# Swapping side chains on a minibinder against pyridoxal phosphate homeostasis protein

The target was bacterial pyridoxal phosphate homeostasis protein. Its site consisted mostly of loops, with a few helix and strand residues, and mixed charged, polar and hydrophobic side chains.

Target sequence: MSELVTNLARVRERMARAAARAGRNHEDITLVAVSKTRPAETIREAYHAGVRHFGENRVQEWESKQAALSDVDATWQLIGHLQSNKARRAAGLFHSVDSVDSVALAQKLNSALADMASEGSGKISLGVLIELRVSPEETKTGVEEEDLPALVEAVLTLPHLELRGLMCVPPFFDDPEKARPFFRRLREARDALRSHLGSKFLRPGGESFLAELSMGMSHDFEVAIEEGATQVRVGSAIFGARTA

Starting minibinder, 94 residues: SEAQELFRRYREIVRAINNGDPAALRLIRELAPFVRQAVRDARASGDPADREHAIDALEILSFLFDQLATALELAGDDESSRAVDTLARVIMNQ

Structure prediction before any mutation:
């Protein structure tokens, strides 16, 4: 059994135990494998081991790898910060952009998809998560909490964007329990938005509206799961060597 | 811990950038040997739990460096952006 397969099994077991502690079904939590800096053959190995969601930090890096991965039928998520001048490239390359933090960026993504639809490319929509800035001392990215409602309302008016939820990157703590308040803040912000917006912006069918919470990384995803994470972002715990 | 020192220095850089402090690039360059040493120490660790903790911390730091590099490029500070991007790549190419 390859080292990657062993690592993945261990990560999934940790997810399952955390979900069980929180009374949740671990199958409702998406593992996003962070594939930045990983070569195509390693990514393909993860795909064959059952990984179906990959996160990349940089548009240009993913663009350089995608031709070698045409046989990998997976969901590709941009989890890193997106400059507006790369919006069209990102809209064509990814199934979701998880780092939307401004109306201007959302509008550029929507316009790019509108253009693609009019050109007959077949792609007409893009999933998005809005990144909430939970730690001003640690990041320069993410929307401020006071501006979040206005950004959400703007995105909901954009017909080519599917607002799936929120994302955050809290500070690193040696004790992952110290991240718990930041994860809770993201969940509570999502819940407040859903309550405030009610049925005003429901999709047909009335489900999955602003449902996702992308939070938790290798060190703290168990705490994030306990606080309601629906996607966790794990890199070297899957792809790196775990030797004694 | 070595990880806590790296994040303390990283926060100093973010504060310098937020305040328009011209020392930001110098602070980024001063961080470089500490990042390289932390990568070496993680590789050399004989305790699996300590190694996992160190690798997890470095992965998070690398993600933060990617975010910062992109923000600096947007702000037109290409030299600082490249310096930070180099640190992210040092971490991930081990």
């Amino acid at each position: 059994m390859s080292e990657l397969v062993t690592n993945l099994a261990r990560v999934r077991e940790r997810m399952a135990r955390a979900a069980a502690r929180a009374g949740r079904n671990h199958e409702d939590i998406t593992l996003v494998a962070v594939s930045k800096t990983r070569p195509a053959e390693t990514i393909r190995e993860a795909y064959h081991a059952g990984v179906r969601h990959f996160g990349e930090n940089r548009v240009q890096e993913w663009e350089s790898k995608q031709a070698a991965l045409s046989d990998v039928d997976a969901t590709w998520q941009l989890i890193g910060h997106l400059q507006s001048n790369k919006a069209r490239r990102a809209a064509g390359l990814f199934h979701s952009v998880d780092s939307v933090d401004s109306v201007a960026l959302a509008q550029k993504l929507n316009s790019a998809l509108a253009d693609m639809a009019s050109e007959g490319s077949g792609k007409i929509s893009l999933g998005v998560l809005i990144e909430l800035r939970v730690s001003p001392e640690e990041t320069k990215t993410g929307v401020e909490e006071e501006d979040l409602p206005a950004l959400v309302e703007a995105v909901l008016t954009l017909p080519h964007l599917e607002l799936r939820g929120l994302m955050c990157v809290p500070p690193f703590f040696d004790d992952p329990e110290k991240a718990r308040p930041f994860f809770r803040r993201l969940r509570e912000a999502r819940d407040a938005l859903r309550s405030h917006l009610g049925s005003k912006f429901l999709r047909p069918g009335g489900e999955s509206f602003l449902a996702e919470l992308s939070m938790g990384m290798s060190h703290d995803f168990e705490v994030a799961i306990e606080e309601g994470a629906t996607q966790v972002r794990v890199g070297s715990a899957i792809f790196g060597a775990r030797t004694a | 811990s070595e990880a806590q020192e790296l994040f303390r220095r990283y926060r100093e850089i973010v504060r310098a950038i937020n305040n328009g402090d011209p020392a930001a690039l110098r602070l980024i360059r001063e961080l470089a040997p500490f990042v390289r040493q932390a990568v070496r120490d993680a590789r050399a660790s004989g305790d699996p739990a300590d190694r996992e903790h160190a690798i997890d911390a470095l992965e998070i730091l690398s993600f933060l460096f990617d975010q910062l590099a992109t923000a600096l490029e947007l702000a037109g500070d290409d030299e600082s952006s490249r310096a930070v991007d180099t640190l992210a790549r040092v971490i991930m190419n081990q």

At the start, binder helix 3 ran across the site, meeting target residues that included Lys36, His81, Met217 and Ser236. Binder helix 1 lay beside target Glu138, Lys140, Phe172 and Asp174, while helix 4 reached target Lys36, Thr37 and Arg58.

All structures and binding changes here were computed, not measured.

## 1. E52Q

Taken alone, E52Q was predicted to bind about as tightly as the starting design. Binder Glu52, on helix 3, had formed salt bridges with target Arg10 and Arg242. Neutral glutamine lost both and only grazed target Ser236 and Ala237, suggesting that the bridges contributed little net benefit. The swap was not kept.

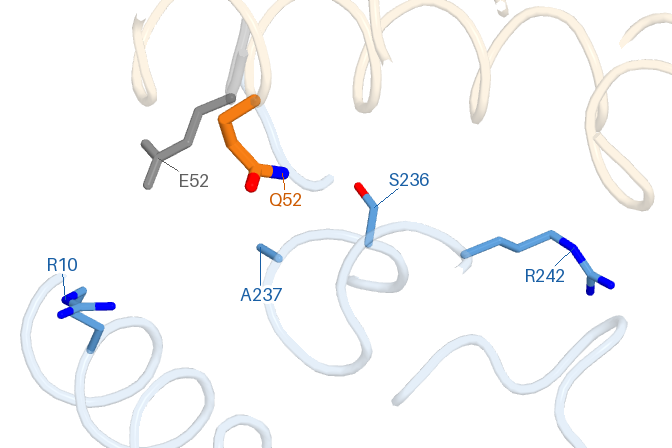
E52Q near target Arg10, Ser236, Ala237 and Arg242, with the old side chain gray, the new one orange and target residues blue. Only one of the repeated predictions is pictured each time, with dashes for its possible hydrogen bonds; the discussion ignores those that don't recur across predictions.

## 2. V14K

The computed verdict on V14K was an impaired binder. Binder Val14, on helix 1, had lightly touched target Pro136, Glu137 and Glu138. Lysine hydrogen-bonded to the backbone there and packed against target Lys140, but brought its positive charge close to target Arg133. That repulsion, along with lost contacts elsewhere on helix 1, may have outweighed the gains. Valine stayed.

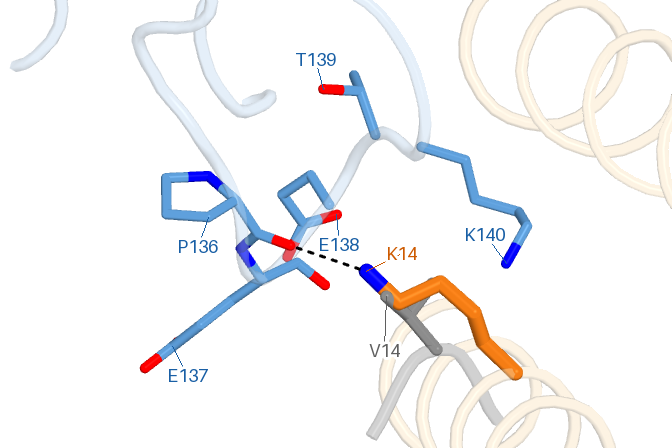
V14K beside the target stretch from Pro136 to Lys140.

## 3. F7L

With F7L, the target was expected to be held more weakly than by the best design so far. Both side chains packed against target Phe172 from helix 1, but leucine may have been a poorer partner for an aromatic ring. Binder Phe63 also lost contact with target Ile79. The swap was dropped.

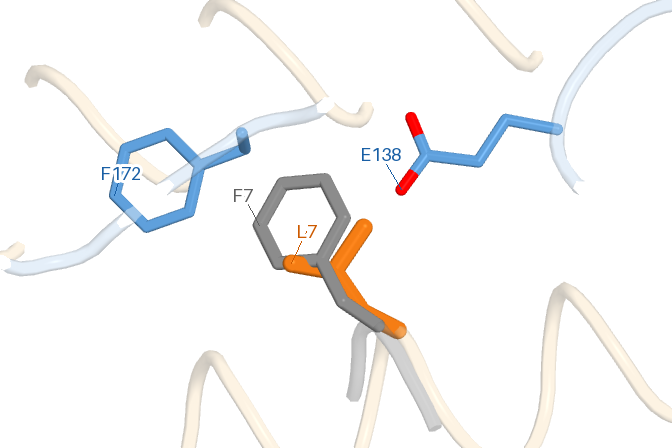
F7L with target Glu138 and Phe172.

## 4. Q67K/L68A

When the binder took on Q67K/L68A, its predicted engagement was preserved. On helix 3, binder Lys67 traded glutamine's contacts with target Gly80 and His81 for a salt bridge to Glu131, keeping a hydrogen bond to target Thr141. Binder Ala68 gave up leucine's packing against target Lys140. Gains and losses may have cancelled, and neither swap was carried forward.

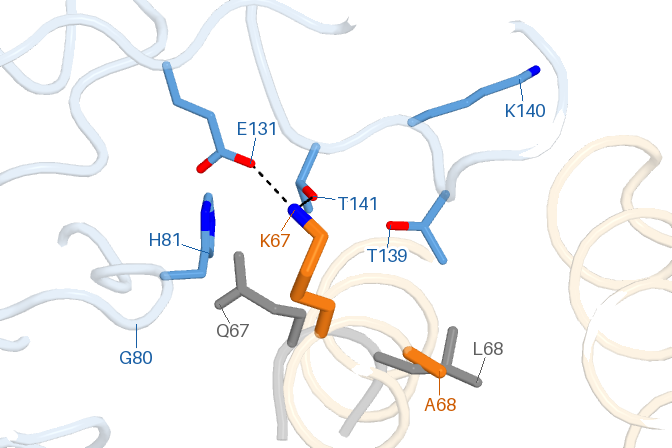
Q67K/L68A among target Gly80, His81, Glu131, Lys140 and Thr141.

## 5. A57I

Versus the best design so far, A57I was modelled as the weaker binder. Alanine and isoleucine both met target Phe172 from helix 3, but other contacts shifted: binder Tyr10 and His53 lost hydrogen bonds to target Glu138 and Asp174, respectively, while new bonds formed elsewhere. The bulkier, branched residue may have nudged the binder out of position. Alanine stayed.

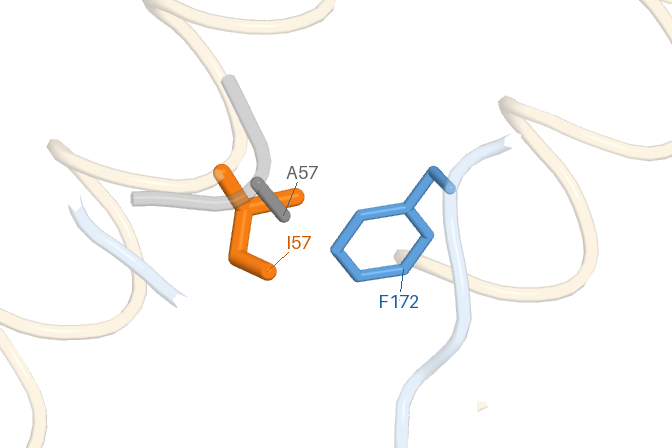
A57I next to target Phe172.

## 6. R51D/D56E

Taken as a pair, R51D/D56E was predicted to bind less tightly than the best design so far. On helix 3, binder Asp51 lost arginine's faint contacts with target Ala241 and Thr243. Binder Glu56 still lay against target Ser218 and His219 but lacked aspartate's salt bridge to Arg242. Either the charge reversal or the longer acid could have been responsible, and both were discarded.

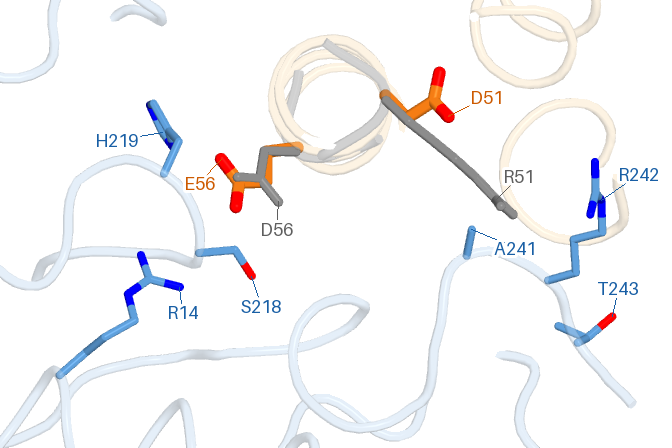
R51D/D56E with target Ser218, His219, Ala241, Arg242 and Thr243.

## 7. H53M/L64F

For H53M/L64F, the predicted verdict was an equivalent binder. On helix 3, binder Met53 exchanged histidine's hydrogen bond to target Asp174 for packing against Phe172. Binder Phe64 settled against target Glu138 and Val169, which leucine had only brushed, while binder Phe63 lost target Met217. The new packing apparently just offset the losses, and the pair was not kept.

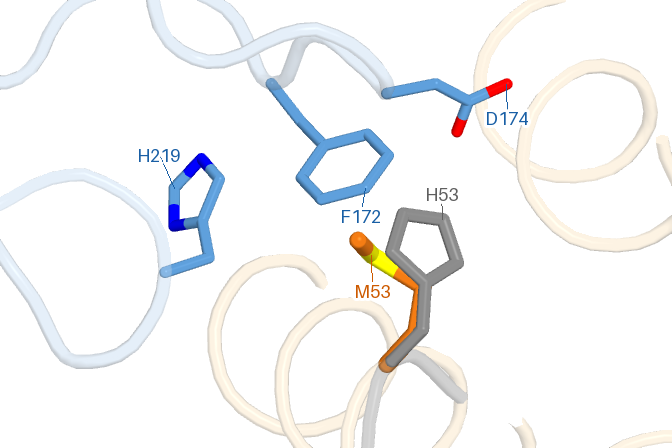
H53M with target Phe172, Asp174 and His219.

## 8. T70N

With T70N, the target was expected to be held about equally tightly. Asparagine kept threonine's packing from helix 3 against target His81 and Gln83 and added a hydrogen bond to the His81 backbone. Binder Phe63 again lost target Met217. The extra bond may have been worth little more than the bonds to water it replaced. Threonine stayed.

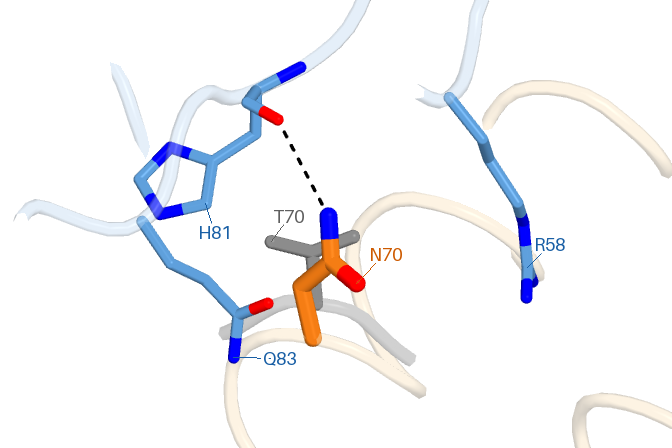
T70N near target Arg58, His81 and Gln83.

## 9. E59S/A69K

When the binder took on E59S/A69K, its predicted engagement was severely impaired. The variant could not be placed reliably, leaving only the old helix 3 contacts as clues. Binder Glu59 had hydrogen-bonded to target Ser218, Ser236 and the backbone of Gly235 and Ser236, a network that serine was probably too short to reach. Binder Ala69 had sat near target Arg58, which could repel a lysine. The effects could not be separated, and both swaps were dropped.

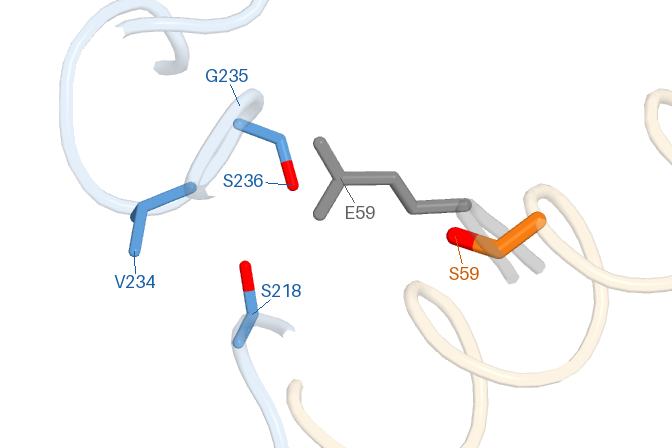
E59S laid onto the earlier design's pose, with target Ser218, Val234, Gly235 and Ser236.

## 10. F63E

Versus the best design so far, F63E was computed to be a far weaker binder. Binder Phe63, on helix 3, had nestled against target Asn57, Ile79, Val169 and Met217. Glutamate instead formed a salt bridge with target Lys36 and a hydrogen bond with Asn57, while binder Glu59 lost part of its network. Those polar contacts seemingly could not pay for vacating a mostly hydrophobic patch. Phenylalanine stayed.

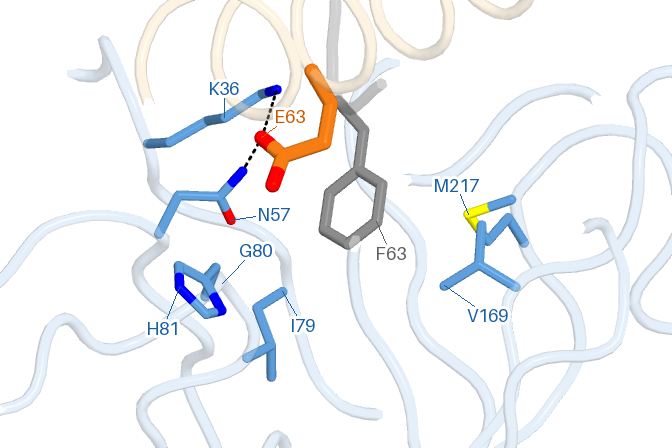
F63E among target Lys36, Asn57, Ile79, Val169 and Met217.

## 11. N18E

On its own, N18E was predicted to bind about as tightly as the best design so far. Binder Asn18, on helix 1, had hydrogen-bonded to target Lys140. Glutamate only skimmed target Arg133, Pro136 and Lys140, forming no salt bridge despite the nearby positive charges. The original bond looked dispensable, but the swap was not adopted.

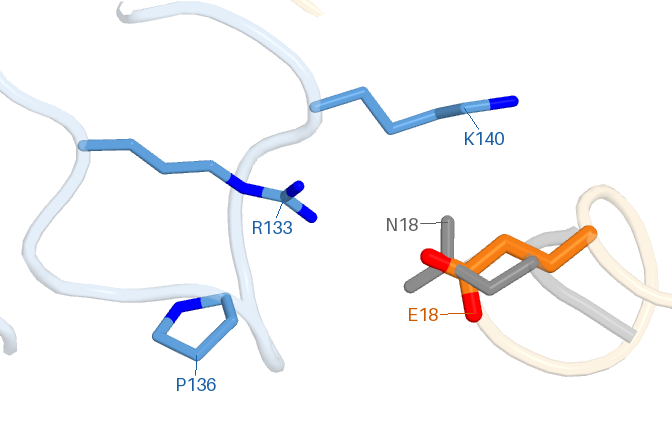
N18E near target Arg133, Pro136 and Lys140.

## 12. Y10R

The modelled verdict on Y10R was a greatly impaired binder. Binder Tyr10, on helix 1, had rested against target Glu138 and hydrogen-bonded to its backbone. The arginine variant gave no trustworthy bound arrangement, so its contacts were unknown. Perhaps the ring provided a fit that a flexible, charged chain could not, even beside an acid. Tyrosine stayed.

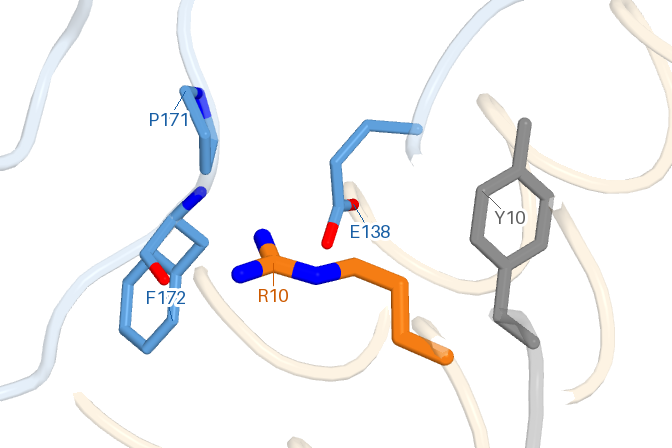
Y10R laid onto the earlier design's pose, with target Glu138, Pro171 and Phe172.

## 13. I60T

With I60T, the target was expected to be held more tightly. Binder Ile60, on helix 3, had packed against target Phe172, Met217 and His219. Threonine kept only the Phe172 contact, while binder Gln67 gained a hydrogen bond to target Glu131. A smaller, more polar residue may have let the helix seat better, though the contacts did not fully explain the gain. This variant became the best design so far.

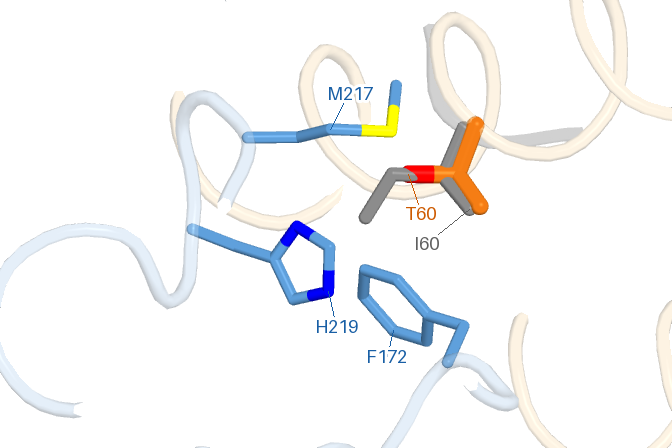
I60T with target Phe172, Met217 and His219.

## 14. R43V/F63T

When that design took on R43V/F63T, its predicted engagement fell sharply. Binder Val43, on helix 2, lost only arginine's glancing contact with target Thr243. On helix 3, binder Thr63 scarcely reached target Val169 and Met217 and lost the packing against Asn57 and Ile79. Removing the ring was the likelier cause, given F63E, although this pair did not isolate it. Neither swap was kept.

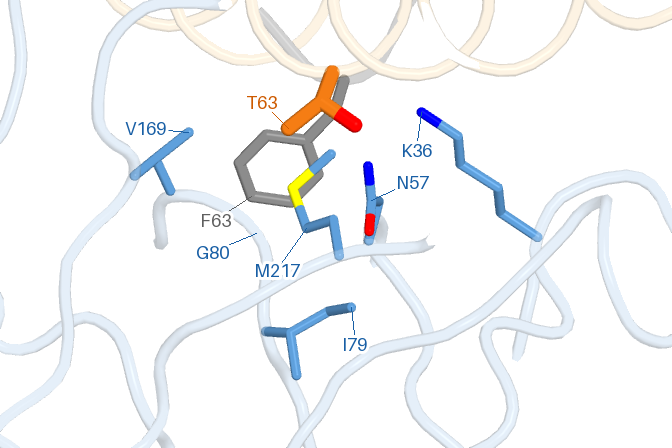
F63T among target Lys36, Asn57, Ile79, Val169 and Met217.

## 15. I17G/D66S

Versus the best design so far, I17G/D66S was predicted to be much the weaker binder, and no dependable complex emerged. Binder Ile17 had leaned on target Lys140, and glycine could also have loosened helix 1. On helix 3, binder Asp66 had formed salt bridges with target Lys36 and Arg58 and a hydrogen bond with Asn57, and serine lacked its charge. Either loss might have mattered, and both swaps were discarded.

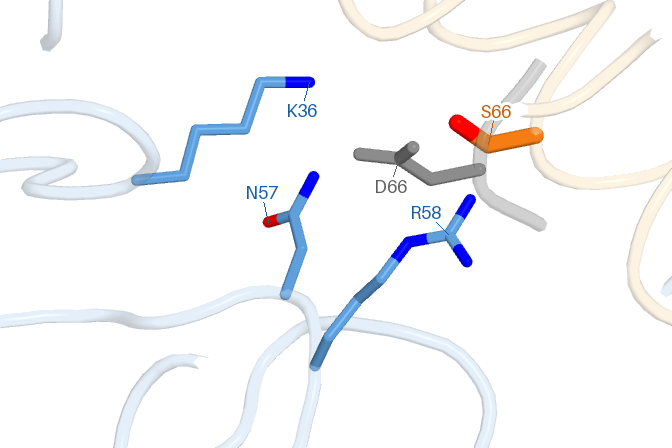
D66S laid onto the earlier design's pose, with target Lys36, Asn57 and Arg58.

## 16. I55L/A57S

Taken together, I55L/A57S was modelled to bind about as tightly as the best design so far. On helix 3, binder Leu55 grazed target Ser236 and Ala241, just as isoleucine had. Binder Ser57 kept alanine's contact with target Phe172. Set beside A57I, this suggested that small size mattered at binder position 57. The pair was not carried forward.

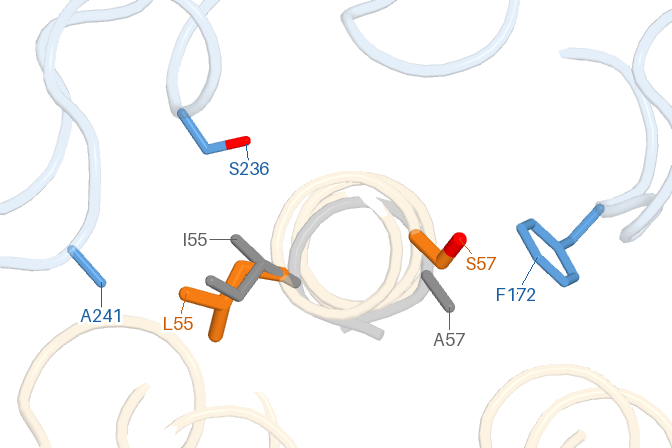
I55L/A57S with target Phe172, Ser236 and Ala241.

## 17. D56N/N93D

For D56N/N93D, the computed verdict was an equivalent binder. Binder Asp56 no longer had its salt bridge to target Arg242 in the best design so far, and the similarly sized asparagine preserved its packing against target Ser218 and His219. On helix 4, binder residue 93 only brushed target Arg242 before and after. The unchanged contacts fitted the outcome, and neither swap was kept.

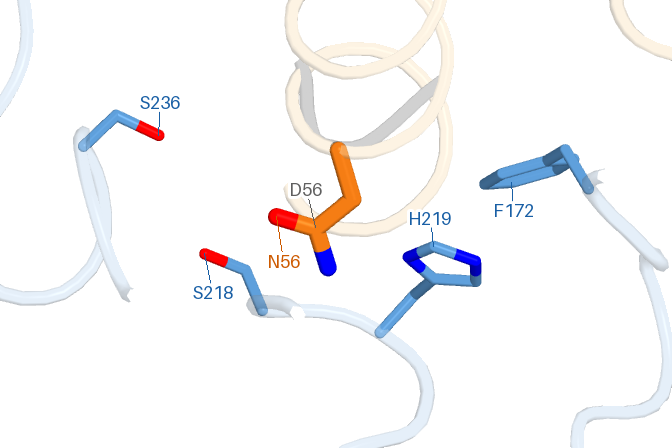
D56N near target Phe172, Ser218, His219 and Ser236.

## 18. L74D/A75E

With L74D/A75E, the target was expected to be held more tightly than by the best design so far. On helix 3, binder Leu74 had hardly reached target His81, Gln83 and Ser84. Aspartate packed against Gln83 and hydrogen-bonded to the side chain and backbone of Ser84. Binder Glu75 formed a salt bridge with target Lys140, where alanine had made no lasting contact. Both acids plausibly suited these polar loops, though neither could be credited alone. Both were kept.

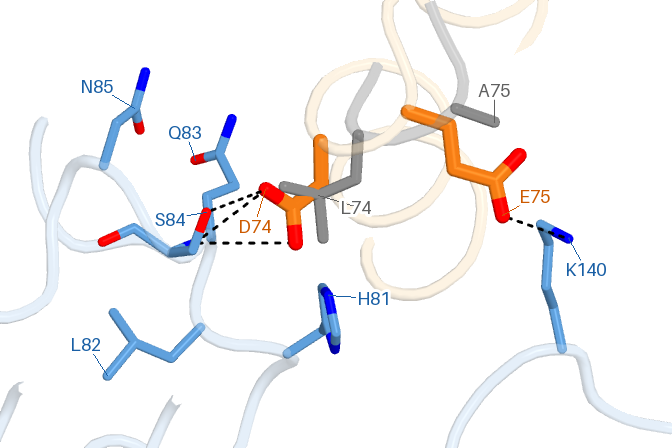
L74D/A75E beside target His81 through Asn85 and Lys140.

## What this target wants from a binder

The overall best design carried I60T/L74D/A75E. It was predicted to bind far better than the start, with a confidently modelled interface.

Final sequence: SEAQELFRRYREIVRAINNGDPAALRLIRELAPFVRQAVRDARASGDPADREHAIDALETLSFLFDQLATALEDEGDDESSRAVDTLARVIMNQ

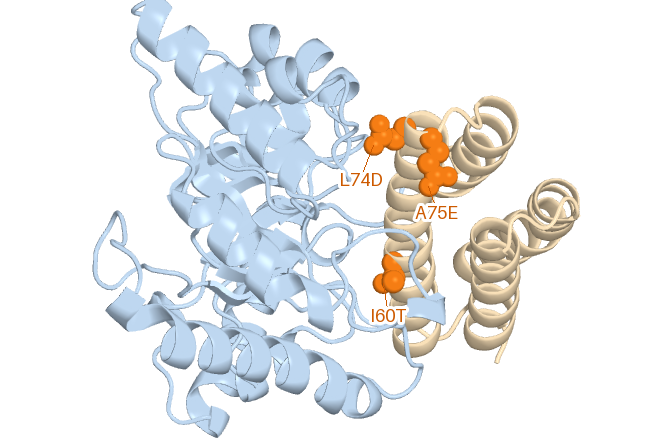
The whole final complex, with the target pale blue, the binder pale orange and the side chains changed by I60T/L74D/A75E as orange spheres.

The predictions favored an interface carried by binder helix 3, with a large hydrophobic ring at position 63 against target Ile79, Val169 and Met217. They also favored keeping binder Glu59 by target Ser218, Gly235 and Ser236, and binder Asp66 by target Lys36 and Arg58, although those acids were only changed in paired swaps. On helix 1, aromatic residues were preferred: binder Phe7 against target Phe172, and binder Tyr10 against target Glu138.

Around that core, the predictions favored a small residue at binder position 57, threonine over isoleucine at 60, and acids together at 74 and 75, facing target Ser84 and Lys140. Binder positions 18, 52 and 70 tolerated the polar swaps tried without benefiting from them.

The changes to avoid, by these predictions, were removing the aromatic rings, adding bulk at binder position 57 and placing a positive charge near target Arg133. A new hydrogen bond or salt bridge was no guarantee of tighter predicted binding, especially when existing packing was lost along with it.